The starting design is a 76-residue minibinder that lays its first helix across a largely helical patch of a PHP domain-containing protein from a Chloroflexota bacterium. All structures and binding outcomes here are computed, and none has been measured.

Target: MHTNMLSTADLHLHTVHSDGHCTPAELVNHVLTKTDLRVIAVTDHDAIAGAYEAQRCAEGSRLDVIIGEEISTREGHLLAYFIHELIPPGMSARDTIAAIHEQGGLAVAAHPYDWMVRSLGHYGMMRHAGGTEPFWAFDAIETMNASLRPRSANVRAAVSARALGIPAVGGSDSHLLDTVAYGYTMFAGTSALQLRHAIITGQTQVAGRHWSMADLAIAGTRLIQKTVATFTMRSLGNVPS

Starting binder: MTEDEKDTADLLKSLKVTRASAESDDPEWNFIPGNYKYHIKQIKKHMKKLDLSKEQKKEAKEVIKLLKEKIKKQEQ

A model of the two together, with the target as the first chain:
């Protein structure tokens, strides 16, 4: 009697704790009021504080928040789920996967065929997929990232996941409230732990739609504005040094 | 593992993925033709470098043949 509920999760989200445009509180409120998502992972670039803040905002609600991170490795981005301590950028993908697994987390190849940003690419995926060293291999492939242009990058990731028998996950890569839930992971159950089980056992499906050109332009404009503001603050803060 | 042993394992995984793409009739699973030519080049490069078994060489050659057939169909 528990074969019942299919739920959705958005497993790739950014907040103001990195290059996103919304606070964790704004994100959680949007998810609860505008979406049917039961689980989210907050995966700010090289930061976890936004994930913890979102988790606190979601306490007592129907929403489970996974502590996550999008990690800048030397070979490309990895997503981490179910971690509790920050994993530093700048390590090899191999050492990063090990650090994730030492915390009991799940390591994911983020948008692995993306040309525009640092990704593992085809041969980076082959090097870190499965085989004789599972502790140093990623657990899943992001086969739906709603921000990707061209769309063929998602198709290539899905082909790889199926051919290698590696579980799939999906997310929006949202930097704006409007694009939250554009990409998602479907799983049986309602909780983050049930989602974890579905990922580990390869019982997920991905779906969604892609960002519009307007969404891309807005996200790009906000990144420029944030970079200028950071530079200005650093210049003022460092004057007497 | 030696670097050549790692490269061989990577090639074998790549052959599985590449074969799956080449055998698909689903238009959503098609690769761009230039992508197929790139993979042929990489497979041939690894075949010259690595000490592959007779069975592994046969699989690599079969995947190359499938990719060439896909390119021909797309160029017609």
């Amino acid at each position: 009697m528990h074969t019942n509920m299919l739920s959705t999760a958005d497993l790739h989200l950014h907040t103001v704790h990195s290059d996103g445009h919304c606070t964790p509180a704004e994100l959680v409120n949007h998810v609860l009021t505008k979406t049917d998502l039961r689980v989210i992972a907050v995966t700010d670039h090289d930061a976890i504080a936004g994930a913890y803040e979102a988790q606190r905002c979601a306490e007592g609600s129907r929403l489970d928040v996974i502590i996550g991170e999008e990690i800048s490795t030397r070979e490309g981005h990895l997503l981490a789920y179910f971690i509790h301590e920050l994993i530093p950028p700048g390590m090899s993908a191999r050492d990063t996967i090990a650090a994730i697994h030492e915390q009991g987390g799940l390591a994911v190849a983020a948008h692995p065929y993306d040309w525009m940003v640092r990704s593992l690419g085809h041969y980076g995926m082959m090097r870190h997929a499965g085989g004789t060293e599972p502790f140093w291999a990623f657990d899943a492939i992001e086969t739906m990232n709603a921000s990707l242009r061209p769309r063929s990058a998602n198709v290539r990731a899905a082909v790889s996941a199926r051919a290698l028998g590696i579980p799939a996950v999906g997310g929006s890569d949202s930097h704006l409230l409007d694009t939250v839930a554009y990409g998602y992971t479907m799983f049986a159950g309602t909780s983050a732990l049930q989602l974890r089980h579905a990922i580990i056992t390869g019982q997920t499906q991905v779906a969604g739609r892609h960002w519009s050109m307007a969404d891309l332009a807005i996200a790009g404009t906000r990144l420029i504005q944030k970079t200028v503001a950071t530079f200005t603050m650093r210049s003022l803060g460092n004057v007497p040094s | 593992m030696t670097e050549d042993e790692k490269d061989t394992a990577d090639l074998l995984k790549s052959l599985k993925v590449t074969r799956a793409s080449a055998e698909s009739d689903d238009p959503e699973w098609n690769f761009i033709p230039g992508n197929y030519k790139y993979h042929i080049k990489q497979i041939k490069k690894h075949m010259k470098k690595l000490d592959l078994s007779k069975e592994q060489k046969k699989e690599a050659k079969e995947v190359i043949k499938l990719l060439k057939e896909k390119i021909k169909k797309q160029e017609q």

From that helix, K13 hydrogen-bonds to the target's backbone at M126 and A129, S14 hydrogen-bonds to H122, and V17 rests against H122, M126, S160 and L164. The binder's E3, D7 and D10 form salt bridges with the target's R127. On the second helix, Y38 and Q42 lie against the target's Y123 and H39 against H122, while the loop residue W29 meets V159. Throughout, residues numbered above 76 belong to the target.

The first trial combines K13N, A20V and E28F, and the variant is predicted to associate far less readily than the starting design. V20 gains contact with the target's V159 and A163, and F28 with V155. The shorter N13 still touches M126 and L164 but loses the backbone hydrogen bonds, which may outweigh both gains.

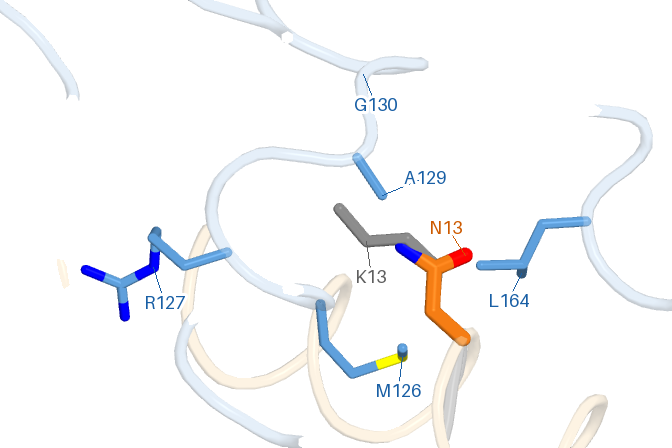
K13N near the target's M126, A129 and L164, with the old side chain gray, the new one orange and target residues blue. Each close-up shows one of several predicted models, with close polar atoms joined by dashes; the text counts only contacts that most of the models share.

With D7N and H46M applied, predicted binding goes up, and this becomes the running best. N7 trades a salt bridge with R127 for a hydrogen bond, while position 46, on the second helix, makes no lasting target contact before or after. The binder's E28 also picks up R151. These contacts do not clearly explain the gain.

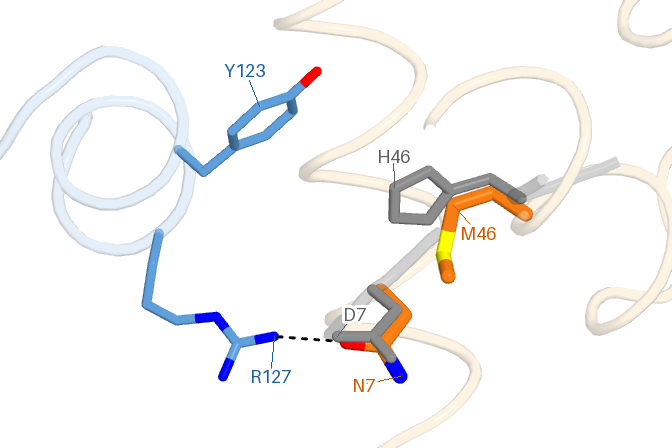
D7N and H46M, with the target's Y123 and R127.

For K13M, K16E and Y38A, predicted affinity is badly compromised, and no reliable binding pose emerges. Methionine cannot donate the lysine's hydrogen bonds, glutamate reverses a charge beside A163, and alanine removes the ring that lay against Y123. Any of these could contribute.

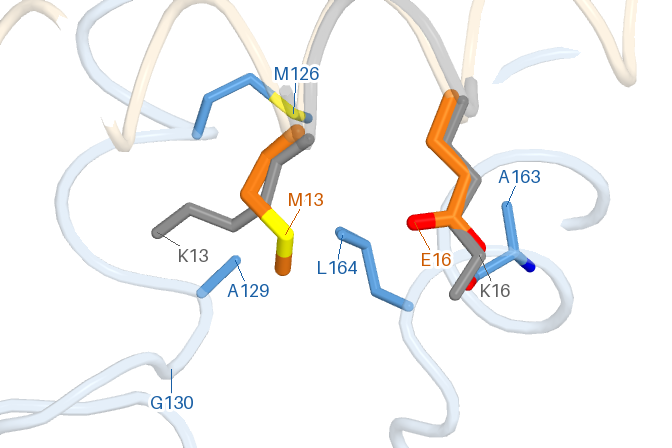
K13M and K16E, with the target's M126, A129 and A163.

In this model, E3L and S21T leave the binder about as good at binding as the running best, which stays. L3 gives up the salt bridge to R127, and T21 only grazes V159, as the serine did. The acid at position 3 looks dispensable.

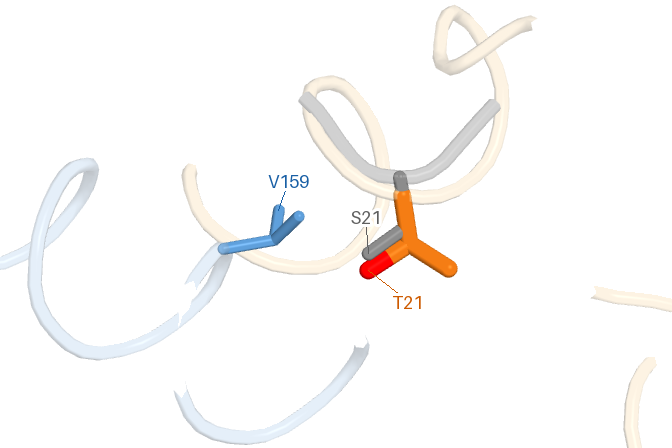
S21T beside the target's V159.

Given D10P, A20L and S21D, predicted binding drops steeply, with no dependable placement on the target. Proline removes D10's salt bridge to R127 and may distort the first helix. The other two substitutions put bulk and charge where small residues skimmed the nonpolar V159.

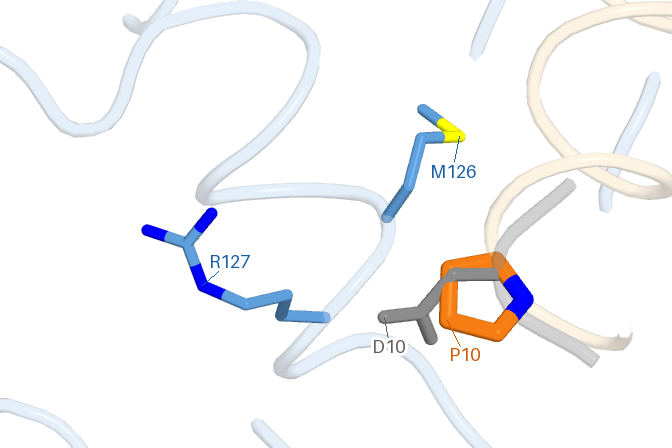
D10P with the target's M126 and R127.

The modeling suggests that V17T, W29D and N35E greatly loosen binding, leaving the pose uncertain. Threonine is about valine's size but brings a hydroxyl up to M126 and L164. Aspartate removes the tryptophan ring, which lies against R156 in the running best, and position 35 had only brushed that arginine. Lost nonpolar contact is a plausible cause.

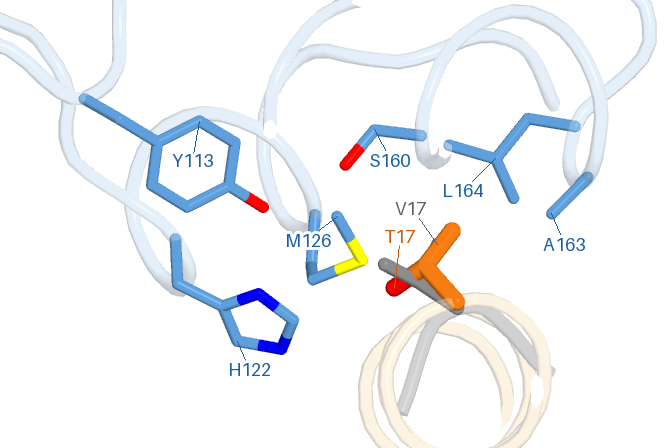
V17T laid onto the earlier pose, near the target's H122, M126, S160 and L164.

The variant with M1I and E28P is predicted to associate about as readily as the running best, and is not kept. I1 touches T132 just as methionine did. P28 loses the glutamate's contacts with R151 and S152, so these seem to contribute little.

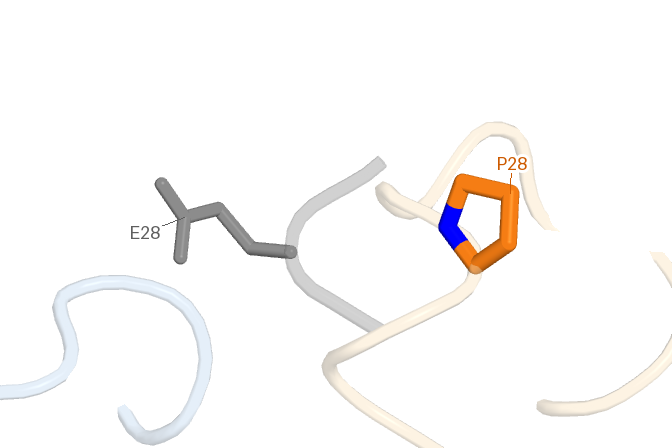
E28P with the old binder laid onto the new pose, and no target residue near enough to draw.

If Y38P and Q42Y are applied, predicted binding stays essentially flat, and the running best is unchanged. P38 nearly lets go of Y123, while Y42 holds the contact that glutamine made, so one ring may be standing in for the other. In the binder's loop, E28 swaps R151 for V155 and F31 reaches R156.

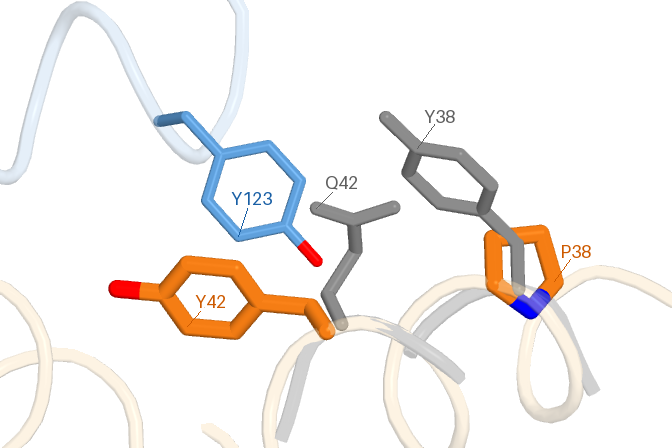
Y38P and Q42Y beside the target's Y123.

With S14N and V17R, predicted affinity is severely compromised and the binder finds no convincing pose. The small serine had hydrogen-bonded to H122 close against M126, where asparagine may not fit. Arginine brings a long, charged side chain into the valine's largely nonpolar site.

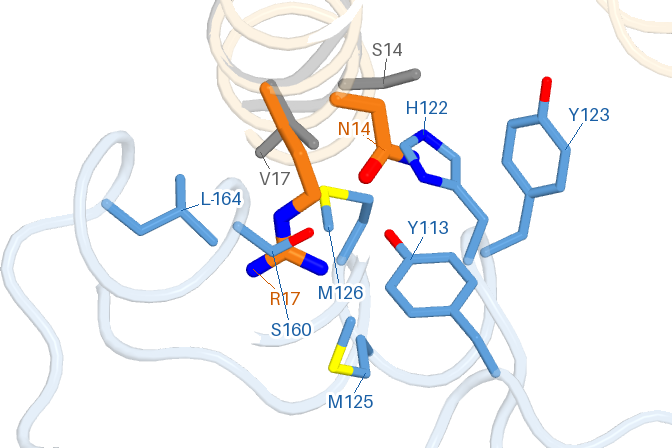
S14N and V17R laid onto the earlier pose, around the target's H122, M126 and L164.

In the model, K13A and V17Q leave the binder much worse at binding, again without a trustworthy pose. Alanine lacks both the amine that bonded to the target's backbone and the chain that lay along M126 and L164. Glutamine puts a polar amide near those same two side chains.

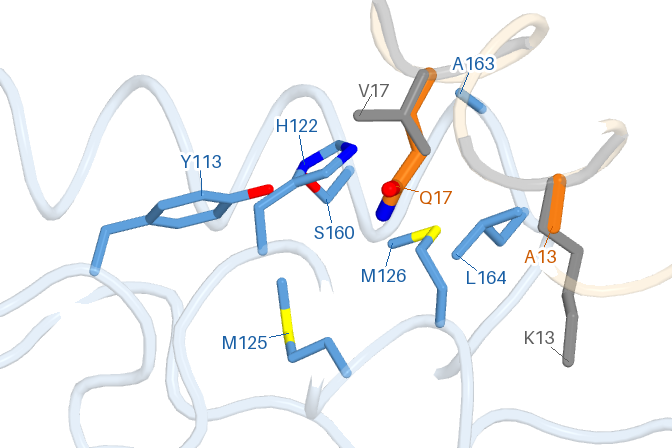
K13A and V17Q laid onto the earlier pose, near the target's H122, M126 and L164.

Predicted binding falls sharply with E3R, S14T and E28I, and the placement is unresolved. R3 offers like charge to R127, and I28 replaces the acid near R151. Since positions 3 and 28 have each tolerated a substitution, I suspect T14, whose extra methyl could crowd the hydrogen bond to H122, though it is not tested alone.

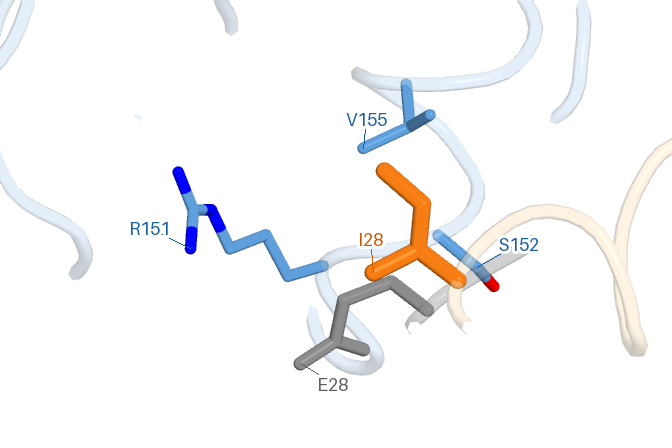
E28I laid onto the earlier pose, near the target's R151, S152 and V155.

The modeled complex suggests that K6I and I32P tighten binding, and both are carried forward. K6 had sat near the like-charged R94, whereas I6 nestles against Y123. P32 meets S152, where isoleucine had no persistent contact. The binder shifts, with S14 gaining a hydrogen bond to Y123 and W29 reaching A158, while E3, N7 and D10 lose their polar links to R127. Less repulsion and better packing apparently outweigh those losses.

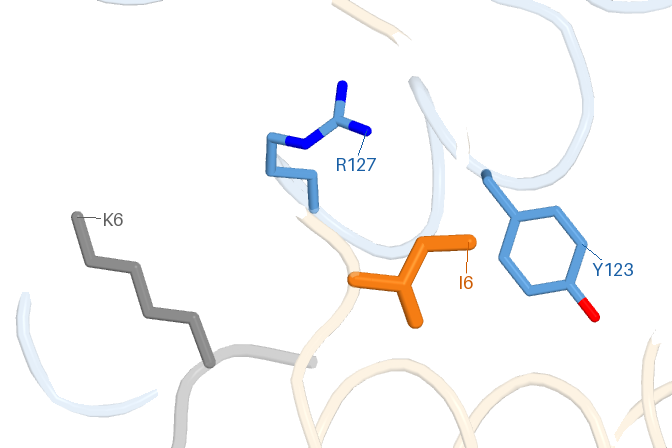
K6I with the old binder laid onto the new pose, beside the target's Y123 and R127.

The I6Y and K13L variant is predicted to associate far less readily than the running best, and has no well-defined pose. Tyrosine may be too large for the isoleucine's place against Y123. Leucine offers a nonpolar surface to M126 and L164, but its side chain cannot hydrogen-bond to the target's backbone.

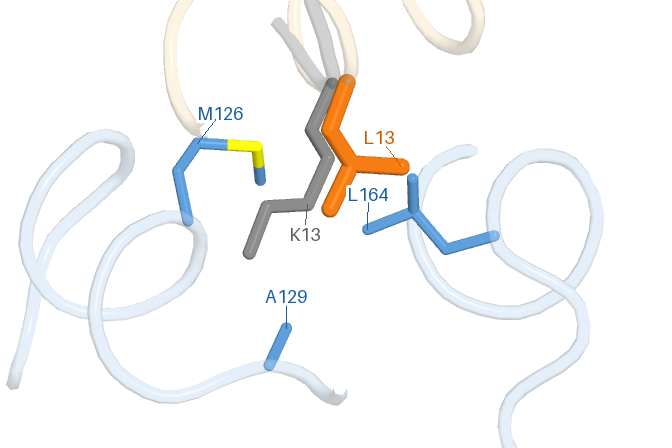
K13L laid onto the earlier pose, near the target's M126, A129 and L164.

Apply S14N and V17M, and predicted binding goes far down, with no credible pose. S14 had been bonding to both H122 and Y123, and V17 was surrounded by H122, M126, S160, A163 and L164. Methionine stays nonpolar, so size may matter here, although N14 could be responsible by itself.

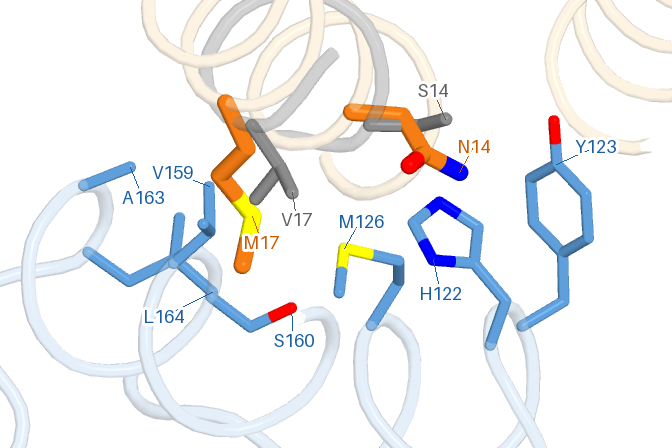
S14N and V17M laid onto the earlier pose, among the target's H122, Y123, M126 and L164.

For F31I and Q42F, predicted affinity is heavily compromised, though a pose survives. F31 had spanned R156 and V159, and isoleucine reaches only R156. F42 stays against Y123, but S14 loses that tyrosine, and new contacts from K16, D26 and E28 do not compensate. As an aromatic residue at 42 was tolerated earlier, the missing ring at 31 is the likelier cause.

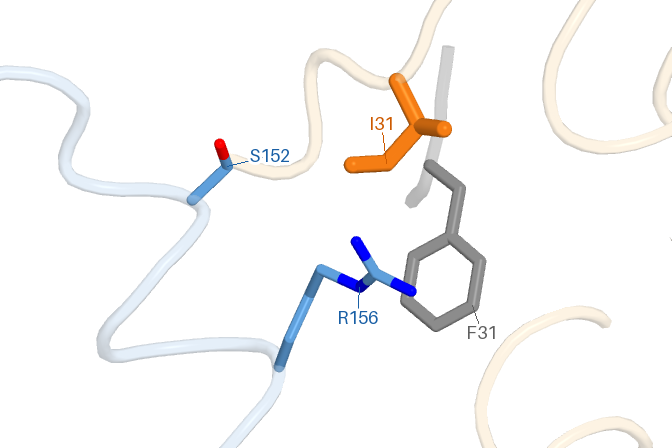
F31I with the old binder laid onto the new pose, near the target's S152 and R156.

In this model, N7D, T18L and N35D leave the binder no better or worse at binding, and are set aside. D7, previously out of contact as asparagine, pairs with R127, and D35 turns a simple contact with R156 into a salt bridge. Position 18 stays off the target. D10 and E28 also gain salt bridges, to R127 and R162, but D10 slips off M126 and S14 and V17 lose packing against H122, which may cancel the benefit.

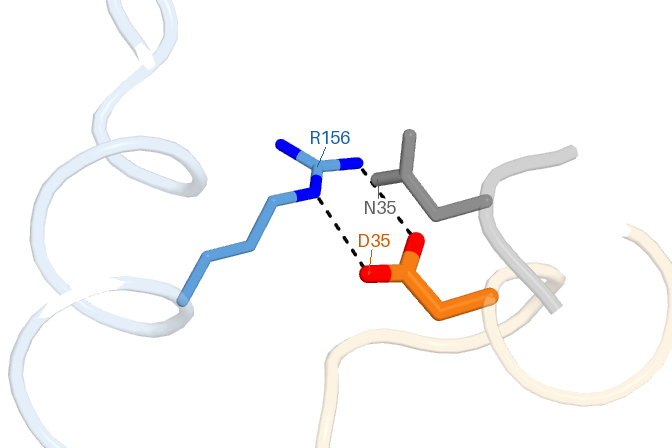
N35D beside the target's R156.

Given K13V, S14T and N35Y, predicted binding drops a long way, and the model cannot place the binder with confidence. Valine loses the lysine's reach and hydrogen bonds, threonine adds a branch next to H122 and Y123, and tyrosine adds bulk at R156. The result fits the earlier losses involving positions 13 and 14.

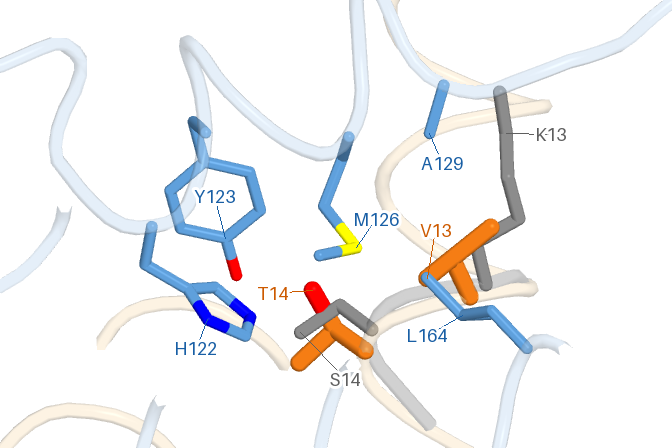
K13V and S14T laid onto the earlier pose, near the target's H122, Y123, M126 and A129.

The modeled complex suggests that T8A, T18L and N35D tighten binding, giving a new running best. Positions 8 and 18 have no sustained target contact before or after, while D35 stays against R156 and adds a salt bridge. The pose shifts, bringing M1 onto Y123 and R127 and restoring D10's salt bridge, though D10 leaves M126 and S14 loses its hydrogen bond to Y123. T18L and N35D gave no gain alongside N7D, so the difference lies in having A8, keeping N7, or both. Alanine might help by stabilizing the helix.

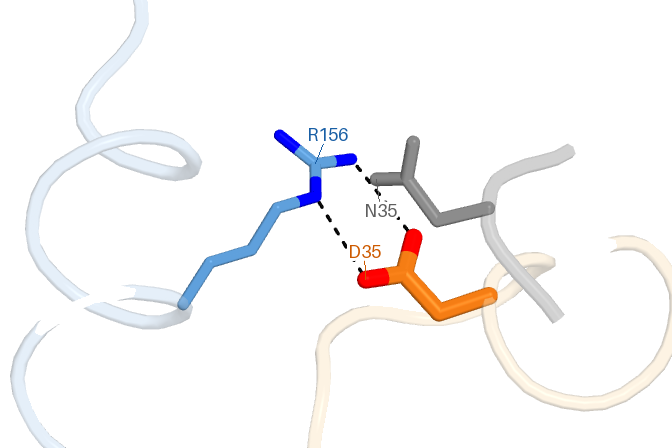
N35D beside the target's R156.

This is the best design overall, carrying K6I, D7N, T8A, T18L, I32P, N35D and H46M. It is predicted to bind far better than the starting design, with a confidently modeled interface.

Final binder: MTEDEINAADLLKSLKVLRASAESDDPEWNFPPGDYKYHIKQIKKMMKKLDLSKEQKKEAKEVIKLLKEKIKKQEQ

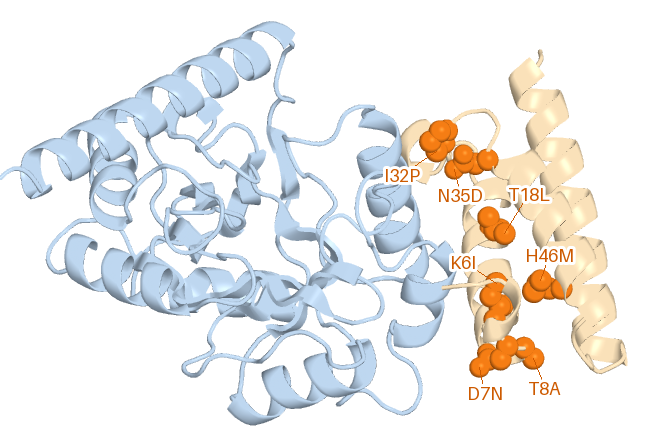
The whole final complex, with the target pale blue, the binder pale orange and side chains that differ from the start as orange spheres.

Against this target, the predictions favor a first helix that meets M126 with three particular side chains: lysine at 13 to reach the backbone of M126 and A129, a small serine at 14 to hydrogen-bond to H122, and a compact valine at 17 against M126, A163 and L164. Every variant altering one of these is predicted to bind far worse, although each also carries other substitutions.

Around that core, the favored design puts isoleucine at 6 against the target's Y123, an aromatic ring at 31 across R156 and V159, and proline at 32 against S152, V155 and R156. It retains W29 against R162 and A163, and H39 against H122. Acids at 10, 28 and 35 answer the target's R127, R162 and R156, but extra salt bridges do not reliably improve predicted binding. The things to avoid appear to be positive charge at 6, loss of the amine at 13, added bulk at 14, and polar or longer side chains at 17.